A binder for the DUF7079 family protein from Chromobacterium faced a chemically mixed site. Helices and loops presented aromatic and aliphatic side chains beside acidic and small polar ones, and an antibody had to cover the nonpolar surface without leaving buried polar groups short of partners.

The target sequence was: MENEDELKELCISLSDLFAASDIDYKQIAKKAAKYQISQVENTLFNLVGPILWRECYSTTPEVWGYSGDWLWSEIQNNLTEEKNSNAIKKAYFYIRSIFIKWTIRDEWNRLKDEIHACKSQASQGQ

The starting antibody Fv, a heavy and a light variable domain, was: VH: EVQLVESGGGLVQPGGSLRLSCAASGFSSIFSIYHWVRQAPGKGLEWVGWIKRFPGQANYADSVKGRFTISADTSKNTAYLQMNSLRAEDTAVYYCARGSSKSWPLPAEAYNFKYWGQGTLVTVSS VL: DIQMTQSPSSLSASVGDRVTITCRASQDISSFLAWYQQKPGKAPKLLIYSASTLQSGVPSRFSGSGSGTDFTLTISSLQPEDFATYYCQQYFSLPLTFGQGTKVEIK

Structure prediction before any mutation:
């Protein structure tokens, strides 16, 4: 099983925290539970969040052009941009990450609770 | 389960004002989009506008732009429709509506209407 | 603005009939088309989204087809509870727009 394919699936699952609709925290947590919380947090706020946070401010329905493949491609492009950016841009990326964390703090805390519940249930069943 | 309940309809004179509320339950995403859709007696459906619960950005149909204001209370999971300078042609049942939860592509399903309230009647008459 | 035109405006049919309703968009909307059923005094109910995907809990006698500008809702064997008004809706771009409706009545 390729590490990249697993990371892509985790990114797609975590993208649901930015949905304009209901969030199925238990379903996200099932996929996230096999990772350390710190890995899930990093993936959410440094890979997925930067892409989807900007879409919250869109004024038109972008009803096409969003897919798992699109999200993954944008994540790869953004990582390249961050790697090649100067210190001023890196500071903006850091401030953006803080703002994203503040914005979805309740959703993230809810997801963490569900991940812990999934890990506890798996241990109890073993 | 998602449930939407409209309130605030009634009889009002032309030129008057009225505020409608849409209370949502069974849902907590701060990125949810609330739509208002109206239906004049014996007529078809007309989209009025939408609001993103966060950051509070709204968009309007041309027929109501400048007269109606959509707002949201991020702490209460409630959307509002403030209707000013009401005209006889604004007489309608007003529905709030929301798209379905989770699927790919990400934002598309925020713009079809799986969830509807029961509607509240607004009558603009002398 | 994208105009949605339904045909026919009304029709009369008997239980068991095959019913076909069409919806035409004034420009290409890909497959971003939904169908709704509305009974008197009730809110609309989503039947089909993405042109052809049946919403959960909707009977399999309902089906949708088409892409681009021409779309069809089909009821394969009309039941007594299917007498209602049907609307198409595009969600390709703002403003979101509906067809004018098709009333399906008892013959």
């Amino acid at each position: 099983m390729e590490n990249e394919d697993e990371l892509k699936e985790l990114c797609i699952s975590l993208s649901d925290l930015f949905a304009a609709s209901d969030i199925d925290y238990k379903q996200i947590a099932k996929k996230a539970a096999k990772y350390q919380i710190s890995q899930v947090e990093n993936t959410l706020f440094n890979l997925v969040g930067p892409i989807l946070w900007r879409e919250c401010y869109s004024t038109t329905p972008e009803v096409w052009g969003y897919s798992g493949d699109w999200l993954w491609s944008e994540i790869q492009n953004n990582l390249t941009e961050e790697k090649n950016s100067n210190a001023i841009k890196k500071a903006y990326f850091y401030i953006r990450s803080i703002f994203i964390k503040w914005t979805i703090r309740d959703e993230w805390n809810r997801l963490k609770d569900e991940i812990h519940a999934c890990k506890s249930q798996a241990s109890q069943g073993q | 389960e998602v449930q939407l309940v409209e309130s605030g309809g009634g009889l009002v004179q032309p030129g008057g004002s009225l505020r409608l509320s849409c209370a949502a339950s069974g849902f907590s995403s701060i990125f949810s989009i609330y739509h208002w859709v109206r239906q004049a007696p014996g007529k078809g459906l007309e989209w009025v506008g939408w609001i993103k619960r966060f950051p509070g950005q709204a968009n309007y149909a041309d027929s109501v732009k400048g007269r109606f204001t959509i707002s949201a209370d991020t702490s209460k999971n409630t959307a509002y429709l403030q209707m000013n300078s009401l005209r006889a042609e604004d007489t309608a049942v007003y529905y709030c509506a929301r798209g379905s939860s989770k699927s790919w592509p990400l934002p598309a399903e925020a713009y079809n209407f799986k969830y509807w309230g029961q509607g509240t009647l607004v009558t603009v008459s002398s | 603005d994208i105009q949605m035109t339904q045909s026919p405006s009304s029709l009369s049919a008997s239980v068991g009939d095959r019913v076909t309703i069409t919806c035409r968009a004034s420009q290409d909307i890909s497959s971003f088309l939904a169908w709704y059923q509305q009974k008197p005094g009730k809110a609309p109910k989503l039947l089909i989204y993405s042109a052809s995907t049946l919403q959960s809990g909707v009977p399999s006698r309902f089906s949708g087809s088409g892409s681009g500008t021409d779309f069809t809702l089909t009821i394969s064997s009309l039941q007594p509870e299917d007498f209602a008004t049907y609307y198409c809706q595009q969600y390709f771009s703002l403003p979101l727009t509906f067809g004018q409706g098709t009333k399906v009545e008892i013959k």

Residues were numbered sequentially along each chain, without an antibody numbering scheme. All structures and changes in binding were computed, and none was confirmed by measurement. Each round tested one mutation against the template, the best design up to that point. The first template, the starting antibody, could not be placed reliably on the target.

## Round 1: light position 91

Light tyrosine 91, in CDR-L3, was changed to phenylalanine. With the complex unresolved, the tyrosine had no known partners. Recognition of the target was predicted to continue essentially unaltered, and the template was kept. The variant could not be placed either, so the comparison said little about the missing hydroxyl.

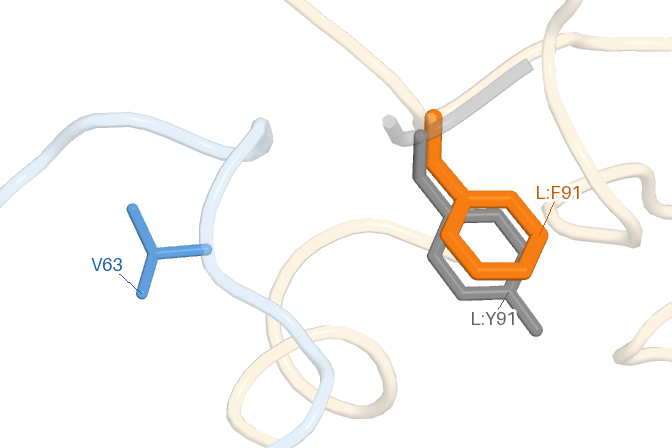
Light tyrosine 91 to phenylalanine near target Val63, with the old side chain in gray, the new one in orange and target residues in blue. Each close-up shows one of several predicted models, with close polar atoms joined by dashes; a bond that most other predictions lack is treated as absent in the text.

## Round 2: light position 92

The next mutation was light phenylalanine 92 to arginine, also in CDR-L3 and likewise without assignable contacts. Of the two designs, the better predicted binder was the variant, which became the template. A pose emerged in which the backbone of light Arg92 hydrogen bonded to target Trp64. Since any residue has a backbone, this contact did not explain why arginine helped.

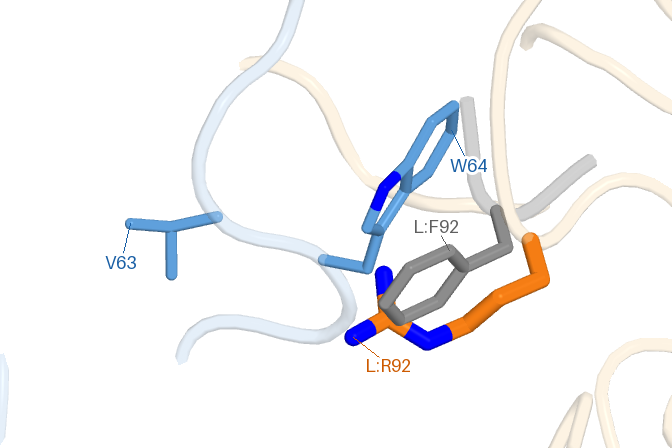
Light phenylalanine 92 to arginine, with target Val63 and Trp64.

## Round 3: heavy position 54

Heavy phenylalanine 54, which lay against target Trp53 and Thr103 from CDR-H2, was changed to arginine. The mutation disfavored predicted binding and was discarded. The complex lost its defined orientation, probably because a flexible, charged side chain was a poor substitute for a flat ring on this largely nonpolar patch.

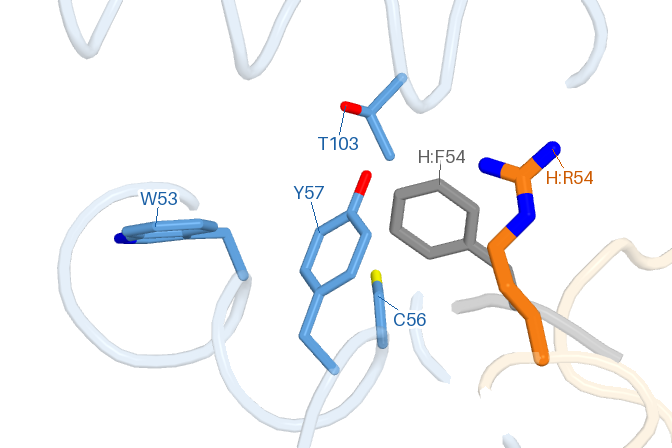
Heavy phenylalanine 54 to arginine, with target Trp53, Cys56, Tyr57 and Thr103.

## Round 4: heavy position 30

In CDR-H1, heavy isoleucine 30 was changed to threonine. The isoleucine had rested on target Thr103. The mutation appeared to leave computed affinity higher, and it was carried forward.

Heavy Thr30 hydrogen bonded to target Glu107 through both its side chain and its backbone, while heavy Pro105 lost contact with target Leu52. Threonine keeps the branched shape of isoleucine but is smaller and carries a hydroxyl, which plausibly suited a position facing a carboxylate.

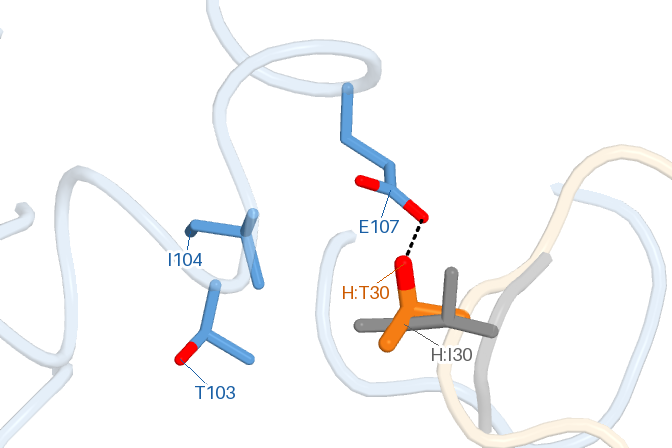
Heavy isoleucine 30 to threonine, with target Thr103, Ile104 and Glu107.

## Round 5: heavy position 30

Heavy threonine 30, with its hydrogen bonds to target Glu107, was then changed to tyrosine. Should this mutation be made, the prediction ran, recognition would deteriorate sharply, so threonine stayed. No reliable pose remained. Tyrosine also has a hydroxyl, but holds it at the far end of a large ring, suggesting that the position needed a polar group close to the backbone.

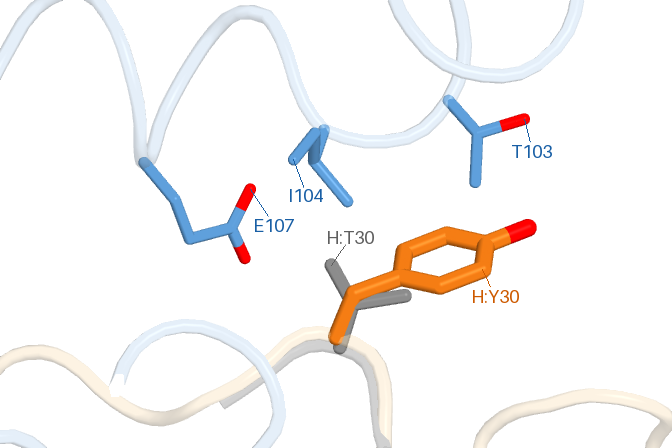
Heavy threonine 30 to tyrosine, with target Thr103, Ile104 and Glu107.

## Round 6: light position 32

Light phenylalanine 32, in CDR-L1 and in contact with target Trp64, was changed to tryptophan. Neither design was clearly the better predicted binder, and the template stood. The larger ring made no consistent contact with the target, but heavy Phe27 reached target Asp22 and heavy Trp104 hydrogen bonded to target Ser15. These gains may have offset the local loss.

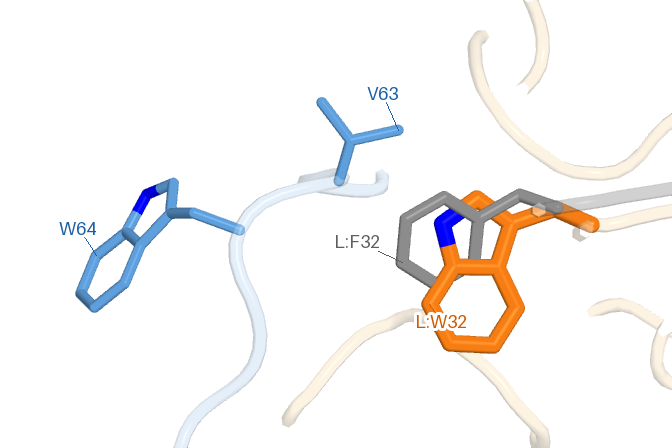
Light phenylalanine 32 to tryptophan, with target Val63 and Trp64.

## Round 7: heavy position 100

In CDR-H3, heavy serine 100 was changed to threonine. Its backbone had hydrogen bonded to target Ser21. The mutation had a roughly neutral influence on predicted binding and was not kept. The threonine only grazed target Ser21, while heavy Phe54 gained contact with target Tyr57 and heavy Pro105 with target Tyr66. The added methyl group seemed to redistribute contacts without net benefit.

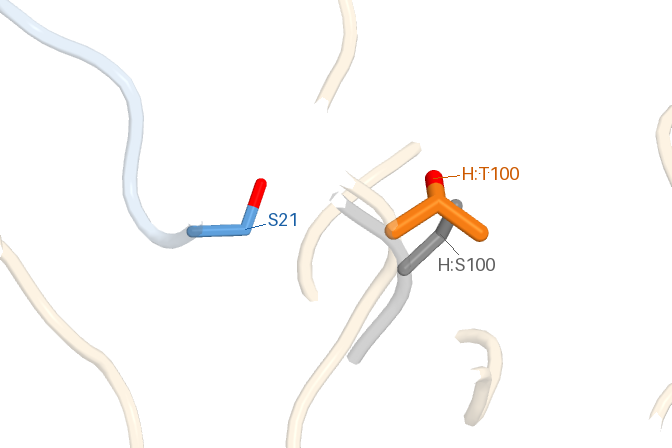
Heavy serine 100 to threonine, with target Ser21.

## Round 8: heavy position 55

Heavy proline 55, a CDR-H2 residue lying against target Tyr57, was changed to phenylalanine. This left computed affinity far lower, and proline was retained. The antibody could no longer be positioned with confidence. Proline is compact and restrains the backbone, so the mutation may have both loosened the loop and crowded the target surface.

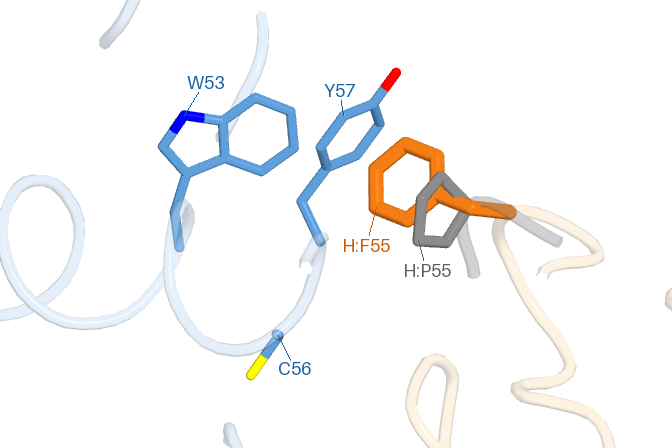
Heavy proline 55 to phenylalanine, with target Trp53, Cys56 and Tyr57.

## Round 9: heavy position 105

Heavy proline 105, in CDR-H3, was changed to leucine. The proline had made only marginal contact with target Tyr66. Recognition was predicted to improve, and the variant became the template.

Heavy Leu105 formed a backbone-to-backbone hydrogen bond with target Tyr66 and nestled against that residue, Ser67 and Leu71. Elsewhere, heavy Gln57 gained a hydrogen bond to the backbone of target Tyr57, and heavy Arg98 and Gly99 bonded to target Ser21. Leucine supplies both the amide hydrogen that proline lacks and a longer nonpolar side chain, and each probably contributed.

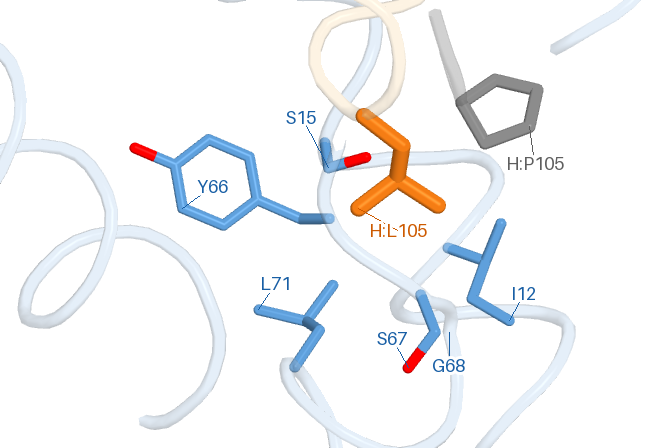
Heavy proline 105 to leucine, with target Ile12, Tyr66, Ser67 and Leu71.

## Round 10: heavy position 31

Heavy phenylalanine 31 was changed to tyrosine. This CDR-H1 ring had sat among target Phe18, Cys56 and Ile104. The template was by far the better predicted binder and was kept. The variant had no dependable pose, although it differed only by a hydroxyl. That group likely lacked room or a partner in the nonpolar pocket, where burying it would cost its hydrogen bonds to water.

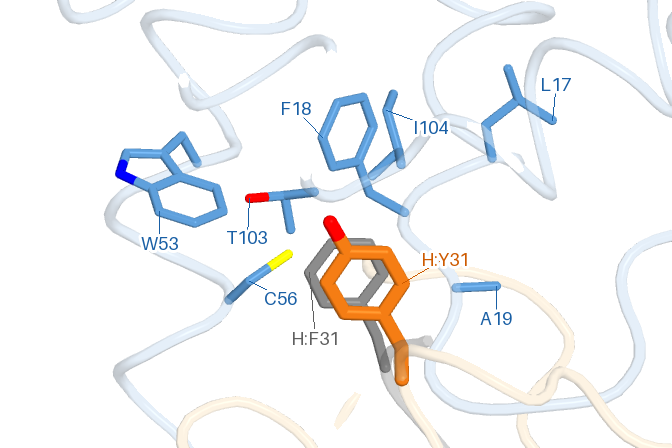
Heavy phenylalanine 31 to tyrosine, with target Phe18, Cys56 and Ile104.

## Round 11: light position 94

Light leucine 94, which brushed target Thr60 from CDR-L3, was changed to alanine. The mutation had little influence on predicted binding, and the template was unchanged. Alanine made no lasting contact. Heavy Ser103 gained a hydrogen bond to target Asp16, while heavy Ile33, Lys52 and Arg98 lost bonds to the target backbone. The leucine was apparently peripheral.

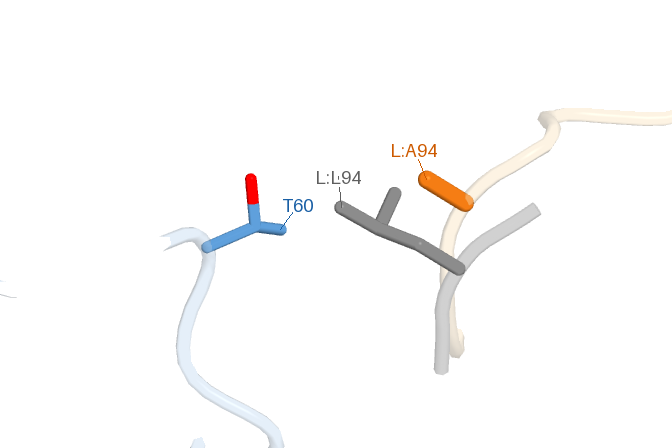
Light leucine 94 to alanine, with target Thr60.

## Round 12: heavy position 54

Heavy phenylalanine 54, now touching target Trp53, Cys56 and Thr103, was changed to isoleucine. Computed affinity came out lower, and the mutation was dropped.

The isoleucine met only target Tyr57, and nearby heavy Lys52 and Gln57 lost hydrogen bonds to the target backbone. Some contacts appeared in CDR-H3, evidently without compensating. Taken with the arginine result, this suggested that hydrophobicity alone was insufficient and that the broad aromatic face mattered.

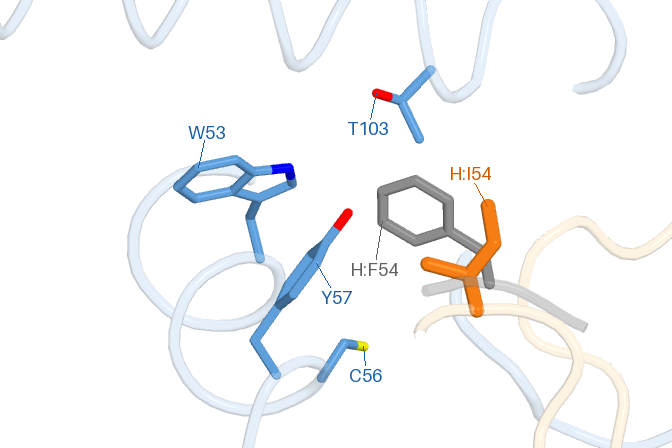
Heavy phenylalanine 54 to isoleucine, with target Trp53, Cys56, Tyr57 and Thr103.

## Round 13: heavy position 105

Heavy leucine 105 was changed to lysine. The leucine had paired with the backbone of target Tyr66 and touched its side chain, Ser67 and Leu71. Recognition was predicted to deteriorate, so leucine remained.

Lysine preserved the backbone bond and the contacts with target Tyr66 and Ser67, but not with Leu71, which neighboring heavy Trp104 touched instead while losing its bond to target Asp16. An available amide was therefore probably only part of the advantage of leucine over proline, with the nonpolar tip supplying more.

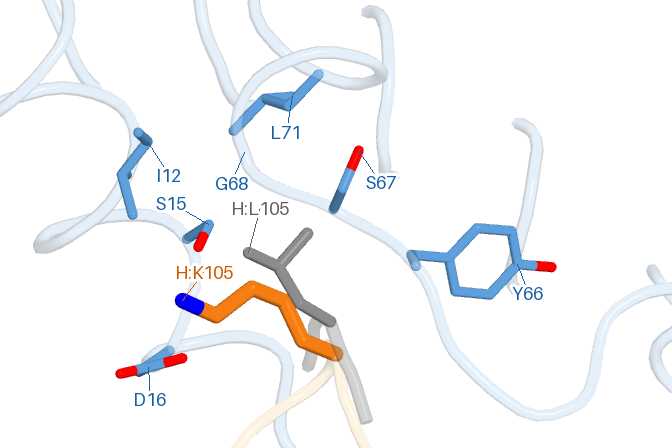
Heavy leucine 105 to lysine, with target Ile12, Tyr66, Ser67 and Leu71.

## Round 14: heavy position 104

Heavy tryptophan 104 was changed to isoleucine. From CDR-H3, the tryptophan had spanned target Ser15, Phe18, Leu52, Glu55, Tyr66 and Trp70, with a backbone hydrogen bond to Asp16. The template was the better predicted binder and was retained.

Isoleucine still touched target Ser15, Phe18 and Leu52 but lost the rest, and heavy Phe54 slipped off target Cys56. A small aliphatic group presumably could not fill the space occupied by an indole.

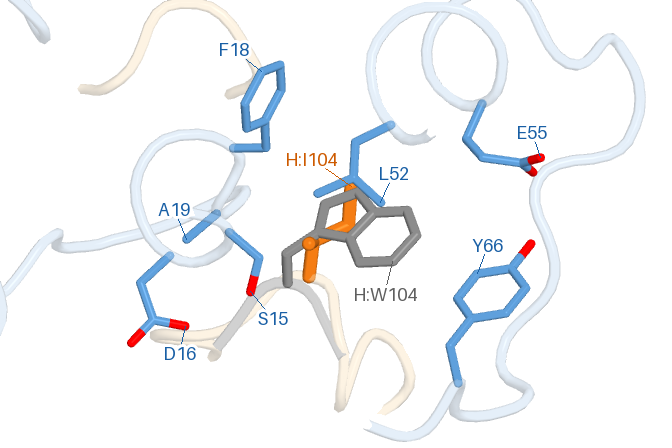
Heavy tryptophan 104 to isoleucine, with target Ser15, Asp16, Phe18, Leu52, Glu55 and Tyr66.

## Round 15: light position 91

Light tyrosine 91, by now in slight contact with target Trp64, was changed to serine. The mutation disfavored predicted binding and was set aside. Serine merely skimmed target Pro61, heavy Arg98 and Ser101 lost hydrogen bonds to target Ser21, and heavy Leu105 left target Ser67. Since phenylalanine had been tolerated, albeit in an unresolved complex, the ring may have served mainly to support CDR-H3.

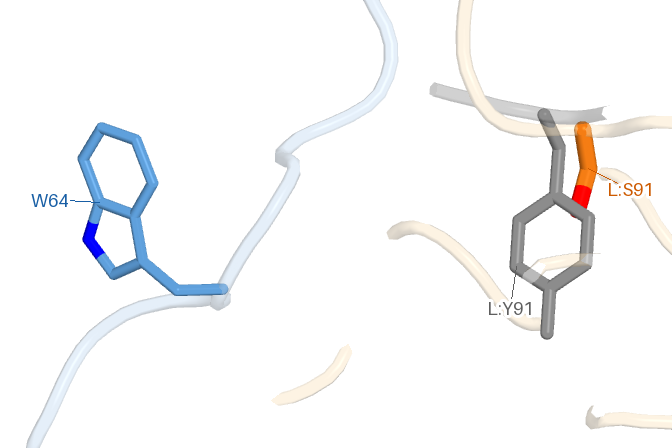
Light tyrosine 91 to serine, with target Trp64.

## Round 16: light position 92

Light arginine 92, which at this stage scarcely reached target Trp64, was changed to phenylalanine, the starting residue. This left computed affinity far higher, and the variant became the template.

The ring settled against target Trp64. Heavy Ser29 and Ser32 gained hydrogen bonds to the backbone of target Ser21, and heavy Trp50 met target Pro61, although heavy Gly99, Ala108 and Tyr115 lost contacts. The contrast with round 2 suggested a dependence on context: phenylalanine may have been able to exploit the target tryptophan only after the heavy-chain mutations had settled the pose.

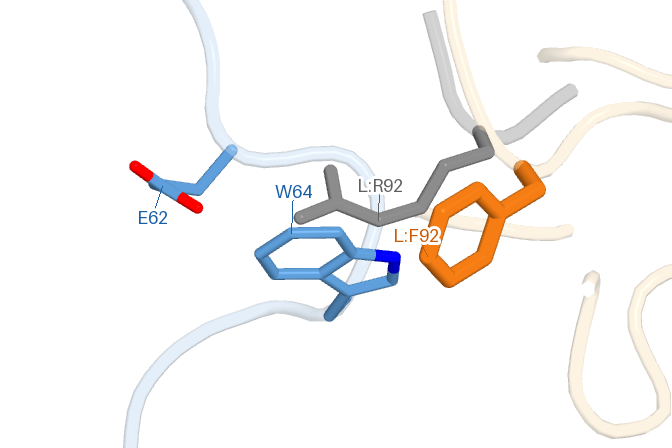
Light arginine 92 to phenylalanine, with target Glu62 and Trp64.

## Round 17: heavy position 103

Heavy serine 103, in CDR-H3 and lightly touching target Asp16 and Ala19, was changed to tryptophan. Recognition was predicted to deteriorate greatly, and the template was kept.

The indole reached target Leu52, and heavy Gln57 and Pro107 found new contacts, but heavy Ser29, Ser32 and Gln57 lost hydrogen bonds to the target backbone. The bulky ring probably made room for itself by shifting the antibody.

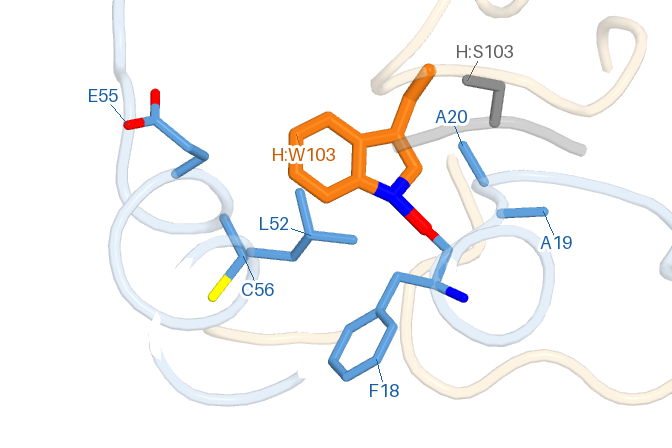
Heavy serine 103 to tryptophan, with the old binder laid onto the new pose and target Phe18, Ala19, Leu52 and Glu55 shown.

## What the target favored

The best design was the one from round 16: VH: EVQLVESGGGLVQPGGSLRLSCAASGFSSTFSIYHWVRQAPGKGLEWVGWIKRFPGQANYADSVKGRFTISADTSKNTAYLQMNSLRAEDTAVYYCARGSSKSWLLPAEAYNFKYWGQGTLVTVSS VL: DIQMTQSPSSLSASVGDRVTITCRASQDISSFLAWYQQKPGKAPKLLIYSASTLQSGVPSRFSGSGSGTDFTLTISSLQPEDFATYYCQQYFSLPLTFGQGTKVEIK

It differed from the start only by heavy isoleucine 30 to threonine and heavy proline 105 to leucine. Its predicted binding was far better, and its interface was modelled with confidence.

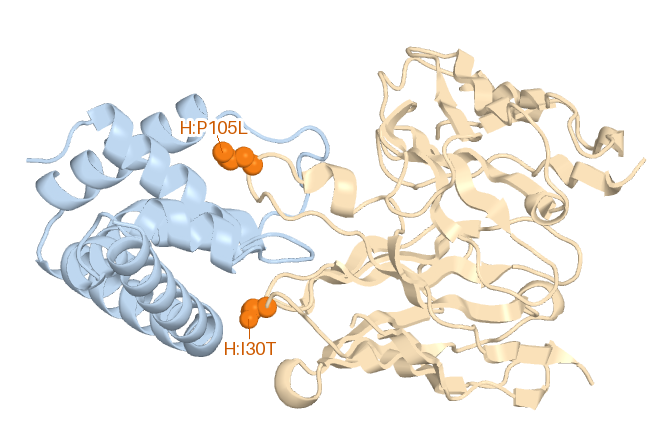
The final complex, with the target in pale blue, the binder in pale orange and the side chains that differ from the start as orange spheres.

The predictions favored an interface carried mainly by the heavy chain, with nonpolar side chains matched to their surroundings. These were phenylalanine at heavy 31 among target Phe18, Cys56 and Ile104, phenylalanine at heavy 54 by target Trp53, and proline at heavy 55 against target Tyr57. In CDR-H3, they were tryptophan at heavy 104, spanning target Phe18 to Trp70, and leucine at heavy 105, reaching target Ile12 and Leu71 while pairing with the backbone of Tyr66. In the light chain, phenylalanine at 92 was preferred against target Trp64 once the heavy mutations were present, as was a ring at 91, whereas 32 and 94 tolerated the changes tried.

The polar side of the site favored a small hydroxyl-bearing residue at heavy 30 for target Glu107. The model also held target Ser21 through hydrogen bonds from CDR-H1 and CDR-H3, and target Asp22 through a salt bridge with heavy Arg98, which was never mutated.

The predictions argued against large rings at heavy 30, 55 and 103, a hydroxyl on the ring at heavy 31, positive charge at heavy 54 and 105, and smaller side chains in place of the aromatics at heavy 54, heavy 104 and light 91.